The surface this antibody covers on the PID domain of human amyloid beta precursor protein binding family B member 1 has three parts: the face of a long helix, a neighbouring strand, and a loop leading into another helix.

Target sequence: FAVRSLGWVEMTEEELAPGRSSVAVNNCIRQLSYHKNNLHDPMSGGWGEGKDLLLQLEDETLKLVEPQSQALLHAQPIISIRVWGVGRDSGRERDFAYVARDKLTQMLKCHVFRCEAPAKNIATSLHEICSKIMAERRNA

Starting antibody Fv: VH: EVQLVESGAEVKKPGSSVKVSCKASGYTFDLYIMHWVRQAPGQGLEWMGGILPAIGKAYYAQKFQGRVTITADESTSTAYMELSSLRSEDTAVYYCARKPLNDPSGMDVWGQGTTVTVSS VL: QSALTQPASVSGSLGQSVTISCTGTSSDVGRLYGVSWYQQHPGKAPNLMIYETDRYPGVSNRFSGSKSGNTASLTISGLQAEDEADYYCSSELDLNRLVFGGGTKLTVL

The two are predicted to dock like this:
């Protein structure tokens, strides 16, 4: 999946509660989609904000890859992803986000990406992979 | 604002089929699994199956495999459940319910239920 | 039979606490994952109350969920007349499939 990083936003555990996480993730998407208009947050630029990436789902891992060199820039175990979301506002169908705890800072970060294709394609693929992992762990 | 509205009550004869519709509004249809759950009179809840509309993939409980067909129409945000070869024990209320695709949750919104009565 | 076992009924007096258990069988379920609790009043659709140990928005803090081993529990403290209902647990087999417990009728005395 071809994507552009929009950066990240810090989240709290309370924002990830059932029934609240979809709103909270969508607020992060809105915040970074319009950040030029009303936000100045140096922490939101963690992943080389504005960087073009390949987002790959393989080996039970979400990988962010440099398109030209194929260098692996980040590997996120899919099981460690707390939630993910797609932009819900009109014109945000290409925005994808996932939430994971940063190993260095212990901070919950919502990473946001603009996709060249509809973001539901990533969300659907991630759902099926998570479902398979869950089923395998139950039987192990 | 989020609503699941099911089709009206039906009376059917044994051996026939029923098709119940569930019209969704107020949310992005493709970001949720639509499940079908039935409840016979005086009985518990029974999961029948569900559909992921974005890819058109349906999942069925083993008990209903071969008799139930679950479909979705993205253009109308409507899910359908068709149960064939009806028997008197299929008399029940049939619910649709959505489950978020992308966050840990149960089925957070339910339809009002469709009563299907199977009698000769 | 259901792959999740619940007591058929429980009862408690106003102001007391009750606990409803939901136990998975080892043959089909393995471990309990994605446990949800639903409340159903007569003639109405079920309402999602708890996912795992977290309350759904708008649910009273008198309701709490816990899980230990292959058993999940719903605890209702400070019982009120409106708590009289049927309660169902569910467990996820994967992200697309689930099973329900047989349900528990709560009577408030």
């Amino acid at each position: 999946f071809a994507v552009r990083s929009l950066g990240w936003v810090e989240m709290t555990e309370e924002e990830l509660a059932p029934g609240r996480s979809s709103v909270a993730v969508n607020n992060c998407i809105r915040q970074l989609s319009y950040h030029k208009n009303n936000l100045h947050d140096p922490m939101s630029g963690g992943w080389g904000e504005g960087k073009d990436l390949l987002l790959q789902l393989e080996d039970e891992t979400l990988k962010l890859v440099e398109p030209q060199s194929q260098a692996l820039l980040h590997a996120q175990p899919i099981i460690s992803i707390r939630v993910w979301g797609v932009g819900r506002d009109s014109g945000r169908e290409r925005d994808f986000a996932y939430v994971a705890r940063d190993k260095l800072t212990q901070m919950l970060k919502c990473h946001v990406f603009r996709c060249e294709a509809p973001a539901k394609n990533i969300a659907t693929s991630l759902h099926e992979i998570c479902s398979k992992i869950m089923a395998e762990r139950r039987n192990a | 604002e989020v609503q699941l509205v099911e089709s009206g009550a039906e009376v059917k004869k044994p051996g026939s089929s029923v098709k119940v519709s569930c019209k969704a509004s107020g949310y992005t249809f493709d970001l949720y699994i639509m499940h079908w759950v039935r409840q016979a009179p005086g009985q518990g809840l029974e999961w029948m199956g569900g559909i992921l509309p974005a890819i058109g993939k349906a999942y069925y409980a083993q008990k209903f495999q071969g008799r139930v067909t679950i479909t979705a129409d993205e253009s109308t945000s409507t899910a359908y459940m068709e149960l064939s070869s009806l028997r008197s024990e299929d008399t029940a209320v049939y619910y649709c319910a959505r489950k978020p695709l992308n966050d840990p949750s149960g089925m957070d919104v339910w339809g009002q239920g469709t009563t299907v009565t199977v009698s000769s | 039979q259901s792959a999740l076992t619940q007591p058929a009924s429980v009862s408690g007096s106003l102001g007391q606490s009750v606990t409803i258990s939901c136990t998975g069988t080892s043959s089909d379920v393995g471990r309990l994952y994605g446990v949800s609790w639903y409340q159903q009043h007569p003639g109405k659709a079920p309402n999602l109350m708890i996912y795992e140990t977290d309350r759904y928005p708008g649910v009273s803090n008198r309701f709490s969920g816990s899980k230990s081993g292959n058993t999940a529990s719903l605890t209702i403290s400070g019982l009120q007349a409106e708590d009289e209902a049927d309660y169902y647990c569910s467990s996820e087999l994967d992200l697309n499939r689930l099973v329900f417990g047989g349900g528990t009728k709560l009577t408030v005395l």

Every structure here is computed, and every change in binding is a prediction rather than a measurement. Antibody residues are marked HC (heavy chain) or LC (light chain) and numbered sequentially along each chain. Unmarked residues belong to the target.

## Round 1

LC Y56W replaces a tyrosine resting on Gly19, and LC N96S shortens an asparagine that hydrogen-bonds to His127, Glu128 and Ser131. What is the consequence for binding?

Predicted binding is greatly reduced, so the starting design stays. No reliable pose emerges. Serine may be too short to reach the helix partners, but the two substitutions cannot be separated.

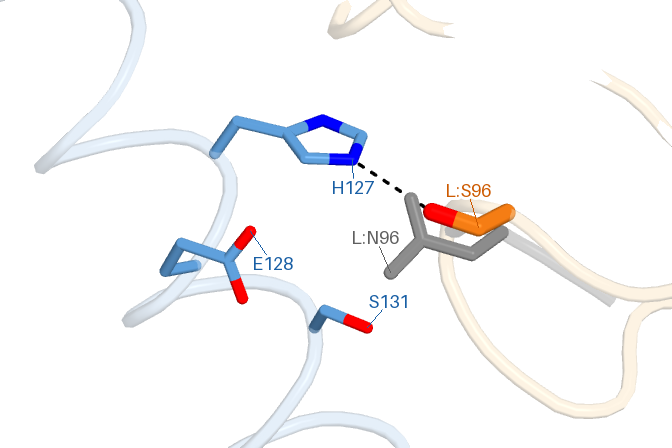
LC N96S beside His127, Glu128 and Ser131, with the old side chain gray, the new one orange and target residues blue. Each close-up shows one of several predicted models, with close polar atoms joined by dashes; the text counts only contacts that most of the models share.

## Round 2

HC K57R changes a salt-bridge partner of Glu128, LC L95M replaces a leucine lying against His127, Cys130, Ser131 and Met134, and LC N96Q lengthens the hydrogen-bonding asparagine. How should this compare with the best design so far?

Binding is likely severely impaired, and all three are dropped. The antibody cannot be placed with confidence, so contacts cannot identify the cause.

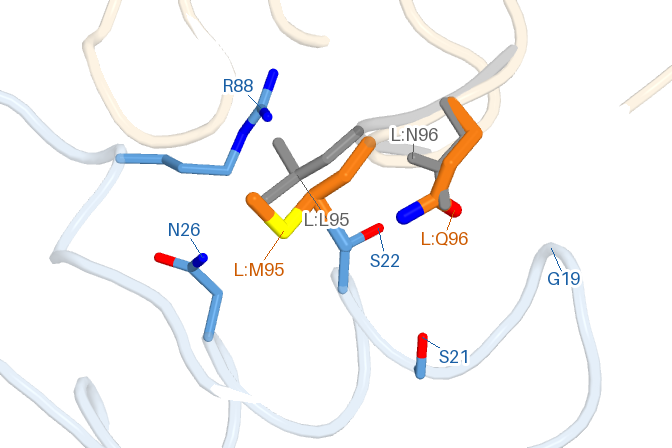
LC L95M and LC N96Q, with the old binder laid onto the new pose, near Gly19, Ser21, Ser22, Asn26 and Arg88.

## Round 3

HC L101G removes a side chain that leans on His127. Does this improve, impair or maintain binding?

It likely maintains binding and is not adopted. The glycine backbone hydrogen-bonds to His127, and HC Asp30 gains a salt bridge to Arg88 while HC Lys57 loses its bridge to Glu128. Gains and losses may cancel.

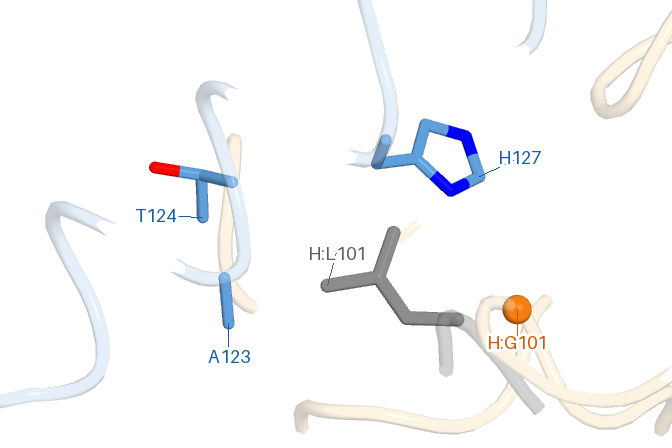
HC L101G beside Ala123, Thr124 and His127.

## Round 4

LC Y56E puts an acid in place of the ring covering Gly19. Would you keep it or drop it?

Drop it, because predicted binding suffers badly. The glutamate finds no stable contact, HC Asn102 loses its backbone pairing with Trp84, and HC Asp103 loses its bonds to Ser22. Glycine leaves the loop's backbone exposed, which probably suits a flat ring better than a charge.

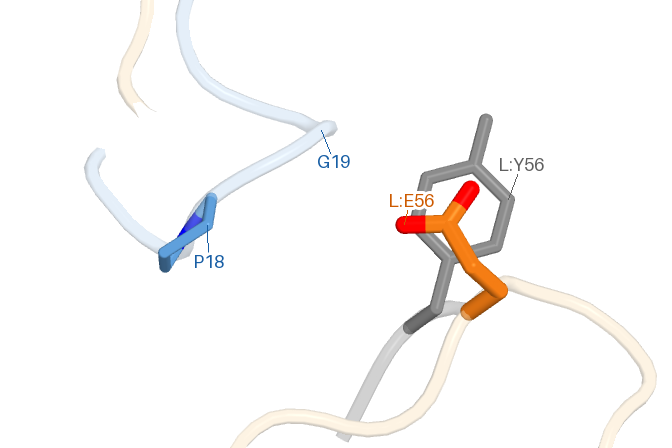
LC Y56E beside Pro18 and Gly19.

## Round 5

HC D30W replaces an aspartate salt-bridged to Lys120, alongside LC Y56W over Gly19 and LC N96Q at His127, Glu128 and Ser131. Does this loosen the antibody's hold?

No, the predicted hold is about the same, and the starting design stays. HC Trp30 lies against Val86, Lys120 and Ala123, LC Trp56 covers Pro18 and Gly19, and LC Gln96 still bonds to His127 and Ser131. Added packing may offset lost polar contacts, including hydrogen bonds to Glu128.

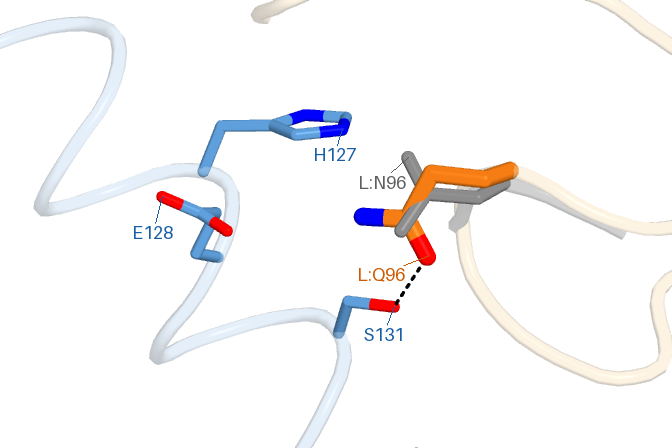
LC N96Q beside His127, Glu128 and Ser131.

## Round 6

LC P57V replaces a proline that touches Gly19. Is the target held more firmly than by the best design so far?

Yes, it is predicted to be held more firmly, and the substitution is carried forward. The valine contacts Gly19 and Arg20 and makes a backbone-to-backbone hydrogen bond with Pro18. Proline has no amide hydrogen to donate, so supplying one probably explains the gain.

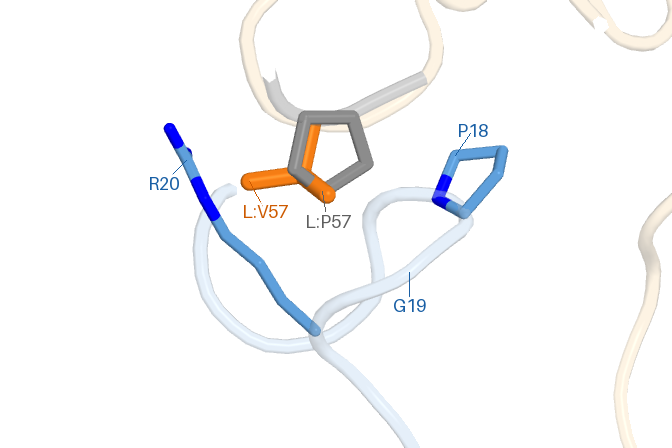
LC P57V beside Pro18, Gly19 and Arg20.

## Round 7

LC L95W enlarges the leucine nestled among His127, Cys130, Ser131 and Met134. What does that do to binding?

Computed binding falls sharply, so the leucine stays. No trustworthy pose is found. This spot on the helix seems to fit leucine's shape closely and may lack room for an indole ring.

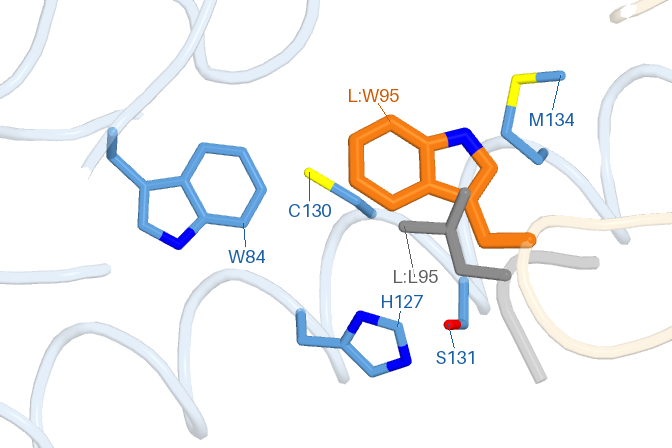
LC L95W among Trp84, His127, Cys130, Ser131 and Met134.

## Round 8

LC Y33M replaces a ring against Met134, Arg137 and Arg138, LC V57T alters the valine bonded to Pro18, and LC L93Y replaces a leucine grazing Ala135 and Arg138. What outcome do you expect?

Binding is likely comparable, and none is kept. The methionine and threonine retain their predecessors' contacts, while the tyrosine settles against Arg138. Threonine's preserved bond to Pro18 fits the idea that the backbone matters most at LC position 57.

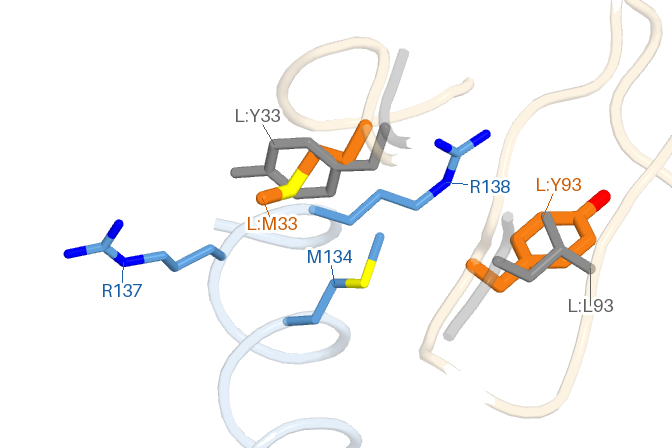
LC Y33M and LC L93Y beside Met134, Arg137 and Arg138.

## Round 9

HC L101I reshapes the leucine on His127, and HC N102G strips the side chain from a residue that touches Trp84 and pairs with its backbone. Is binding improved, impaired or maintained?

It is likely improved, and both join the best design so far. The isoleucine spans Ala123, Thr124 and His127, while the glycine keeps the backbone bond to Trp84. Broader helix contact, an easier turn at glycine, or both may be responsible.

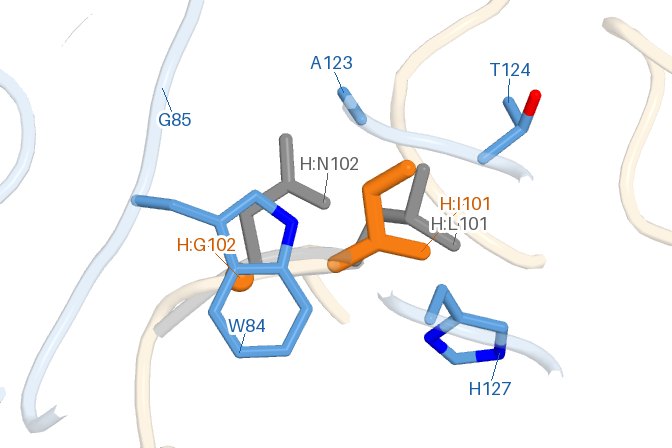
HC L101I and HC N102G beside Trp84, Gly85, Ala123, Thr124 and His127.

## Round 10

HC P104M replaces a proline against Val83, and LC Y51I a framework tyrosine against Pro18. Is this pair worth keeping?

Predicted binding hardly shifts either way, so it is left out. The isoleucine still meets Pro18, while the methionine leaves Val83 and only brushes Pro18. New LC hydrogen bonds to Arg138 may compensate.

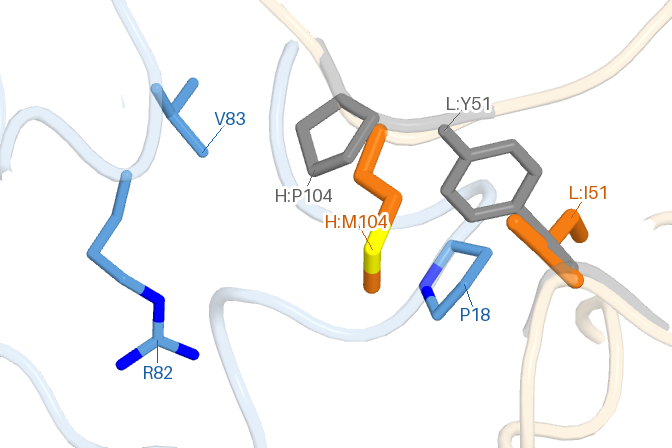
HC P104M and LC Y51I beside Pro18, Arg82 and Val83.

## Round 11

HC I55R replaces an isoleucine lying on Thr124 and Glu128, and LC D54K reverses a charge next to Pro18. Does the hold weaken?

No, the modelled hold is essentially unaffected, and neither is adopted. The arginine bonds to Thr124 and Ser125 and pairs with Glu128, but HC Lys57 and HC Tyr59 lose that glutamate. The new lysine pairs with Glu13 yet approaches the positive Arg82. Both look like trades.

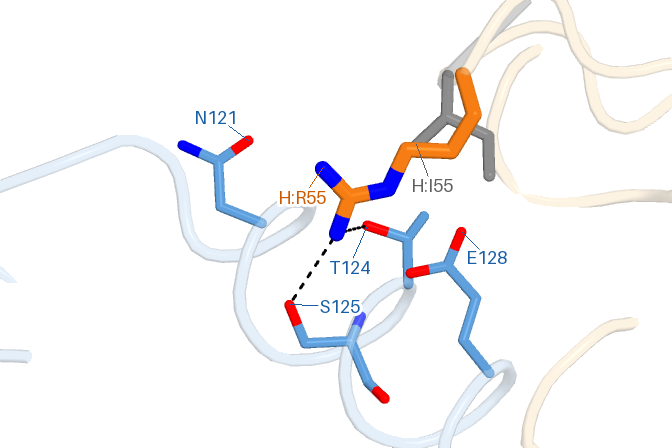
HC I55R beside Asn121, Thr124, Ser125 and Glu128.

## Round 12

HC I55R, at Thr124 and Glu128, now comes with HC D103E, which lengthens an aspartate hydrogen-bonded to Ser21. Is the target bound more firmly?

No, about as firmly in the prediction, so the design is unchanged. The glutamate keeps Ser21, touches Ser22 and forms a salt bridge with Arg88. The arginine again takes Glu128 from HC Lys57 and HC Tyr59, apparently replacing interactions more than adding them.

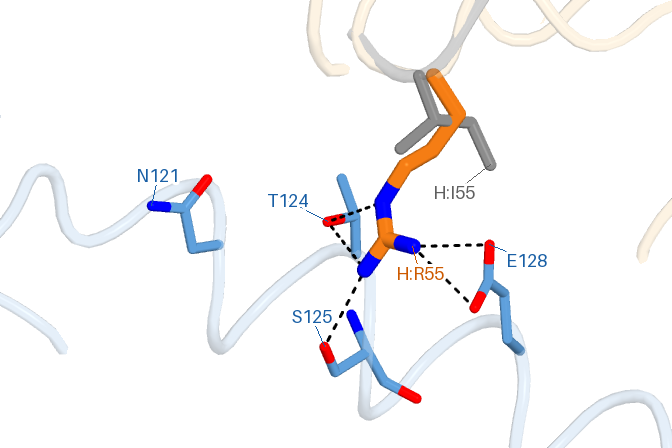
HC I55R with Asn121, Thr124, Ser125 and Glu128.

## Round 13

LC Y51S shrinks the tyrosine on Pro18, and LC N96H replaces the asparagine bonded to His127, Glu128 and Ser131. What follows for binding?

It is predicted to be roughly unaltered, and neither is retained. The serine still touches Pro18, suggesting that a ring is dispensable there. The histidine bonds to His127 and Glu128, perhaps covering enough of asparagine's role.

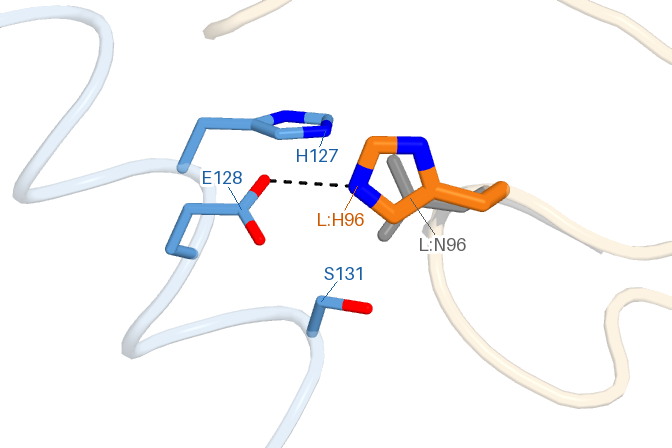
LC N96H beside His127, Glu128 and Ser131.

## Round 14

HC D103E extends the acid at Ser21, and HC S105I enlarges a serine that only skims Pro18. How do you expect them to fare against the best design so far?

Binding is likely comparable, so that design stands. The glutamate bonds to Ser21 and Ser22 and pairs with Arg88, and the isoleucine rests on Pro18. The contacts do not explain why these additions bring no clear gain.

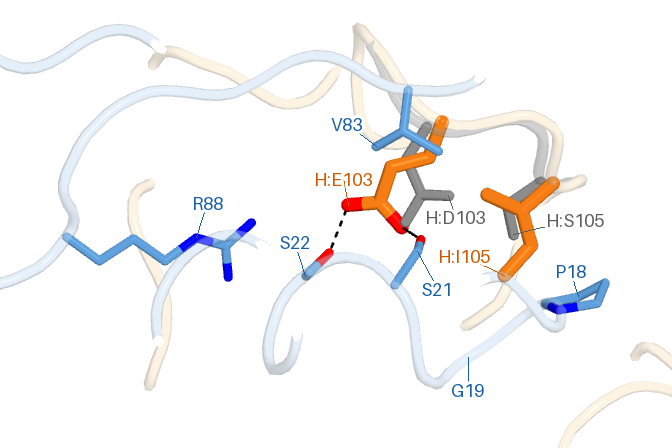
HC D103E and HC S105I beside Pro18, Gly19, Ser21, Ser22, Val83 and Arg88.

## Round 15

HC I101Y puts an aromatic ring where isoleucine meets Ala123, Thr124 and His127. Will binding rise, fall or hold steady?

It likely falls, so the isoleucine stays. Tyrosine touches the same residues, so the partners alone do not explain the loss. Its rigid ring may fit the helix less comfortably than smaller residues do.

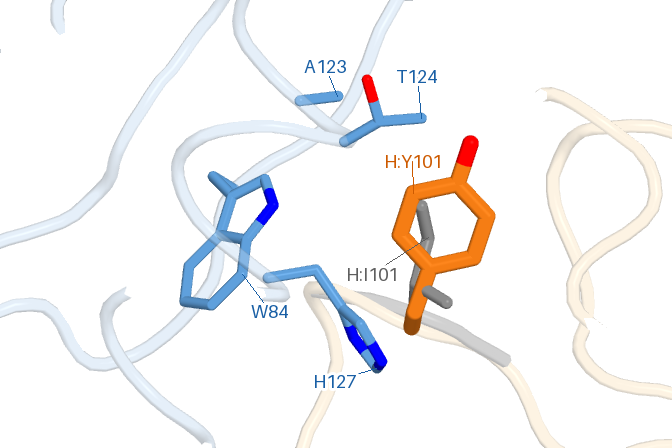
HC I101Y beside Trp84, Ala123, Thr124 and His127.

## Round 16

HC I33V trims an isoleucine in glancing contact with His127, together with HC D103E at Ser21 and HC S105I near Pro18. Would you keep this variant or drop it?

Keep it, as predicted binding improves slightly. The glutamate holds Ser21, touches Ser22 and pairs with Arg88, and HC Ile105 meets Pro18. Only HC I33V distinguishes this from round 14, so it seems to tip the balance in this combination. Its contact with His127 remains marginal and does not show why.

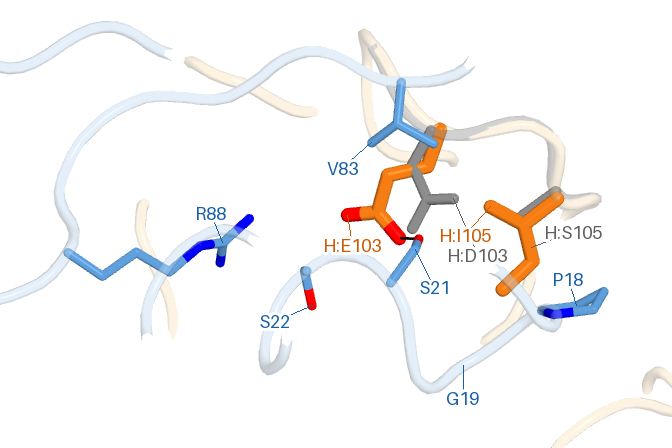
HC D103E and HC S105I with Pro18, Gly19, Ser21, Ser22, Val83 and Arg88.

## What the target asks of a binder

The best design overall comes from round 16 and is predicted to bind far better than the start. It carries LC P57V and the HC substitutions I33V, L101I, N102G, D103E and S105I.

Final sequence: VH: EVQLVESGAEVKKPGSSVKVSCKASGYTFDLYVMHWVRQAPGQGLEWMGGILPAIGKAYYAQKFQGRVTITADESTSTAYMELSSLRSEDTAVYYCARKPIGEPIGMDVWGQGTTVTVSS VL: QSALTQPASVSGSLGQSVTISCTGTSSDVGRLYGVSWYQQHPGKAPNLMIYETDRYVGVSNRFSGSKSGNTASLTISGLQAEDEADYYCSSELDLNRLVFGGGTKLTVL

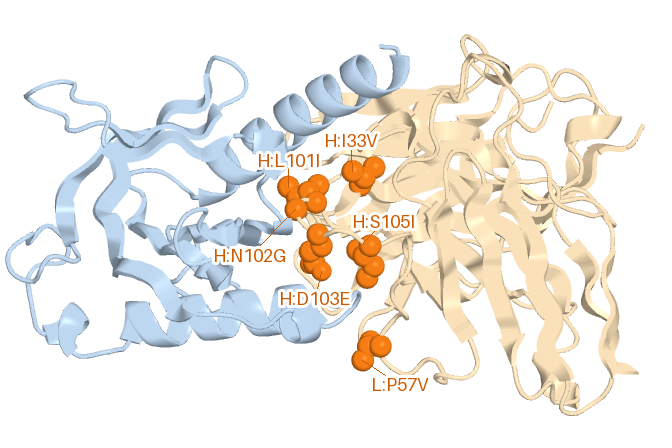
The whole final complex, with the target pale blue, the binder pale orange and side chains that differ from the start as orange spheres.

Along the long helix, the predictions favor branched aliphatic side chains: LC Leu95 among His127, Cys130, Ser131 and Met134, and HC Ile101 across Ala123, Thr124 and His127. Polar partners flank them, with HC Lys57, HC Tyr59 and LC Asn96 converging on Glu128. LC position 96 appears to need hydrogen bonding with enough reach, accepting glutamine or histidine in some combinations.

At the strand and loop, the favored design pairs backbones, HC Gly102 with Trp84 and LC Val57 with Pro18, the latter calling for a free backbone amide. It also keeps an aromatic ring at LC position 56 over Gly19. HC Glu103 reaching Arg88 and HC Ile105 on Pro18 fit well, though that pair alone gives no clear predicted gain.

The predictions argue against large rings at LC position 95 or HC position 101, an acid at LC position 56, and proline at LC position 57. They also show little reward for crowding another positive charge onto Glu128, which already has partners.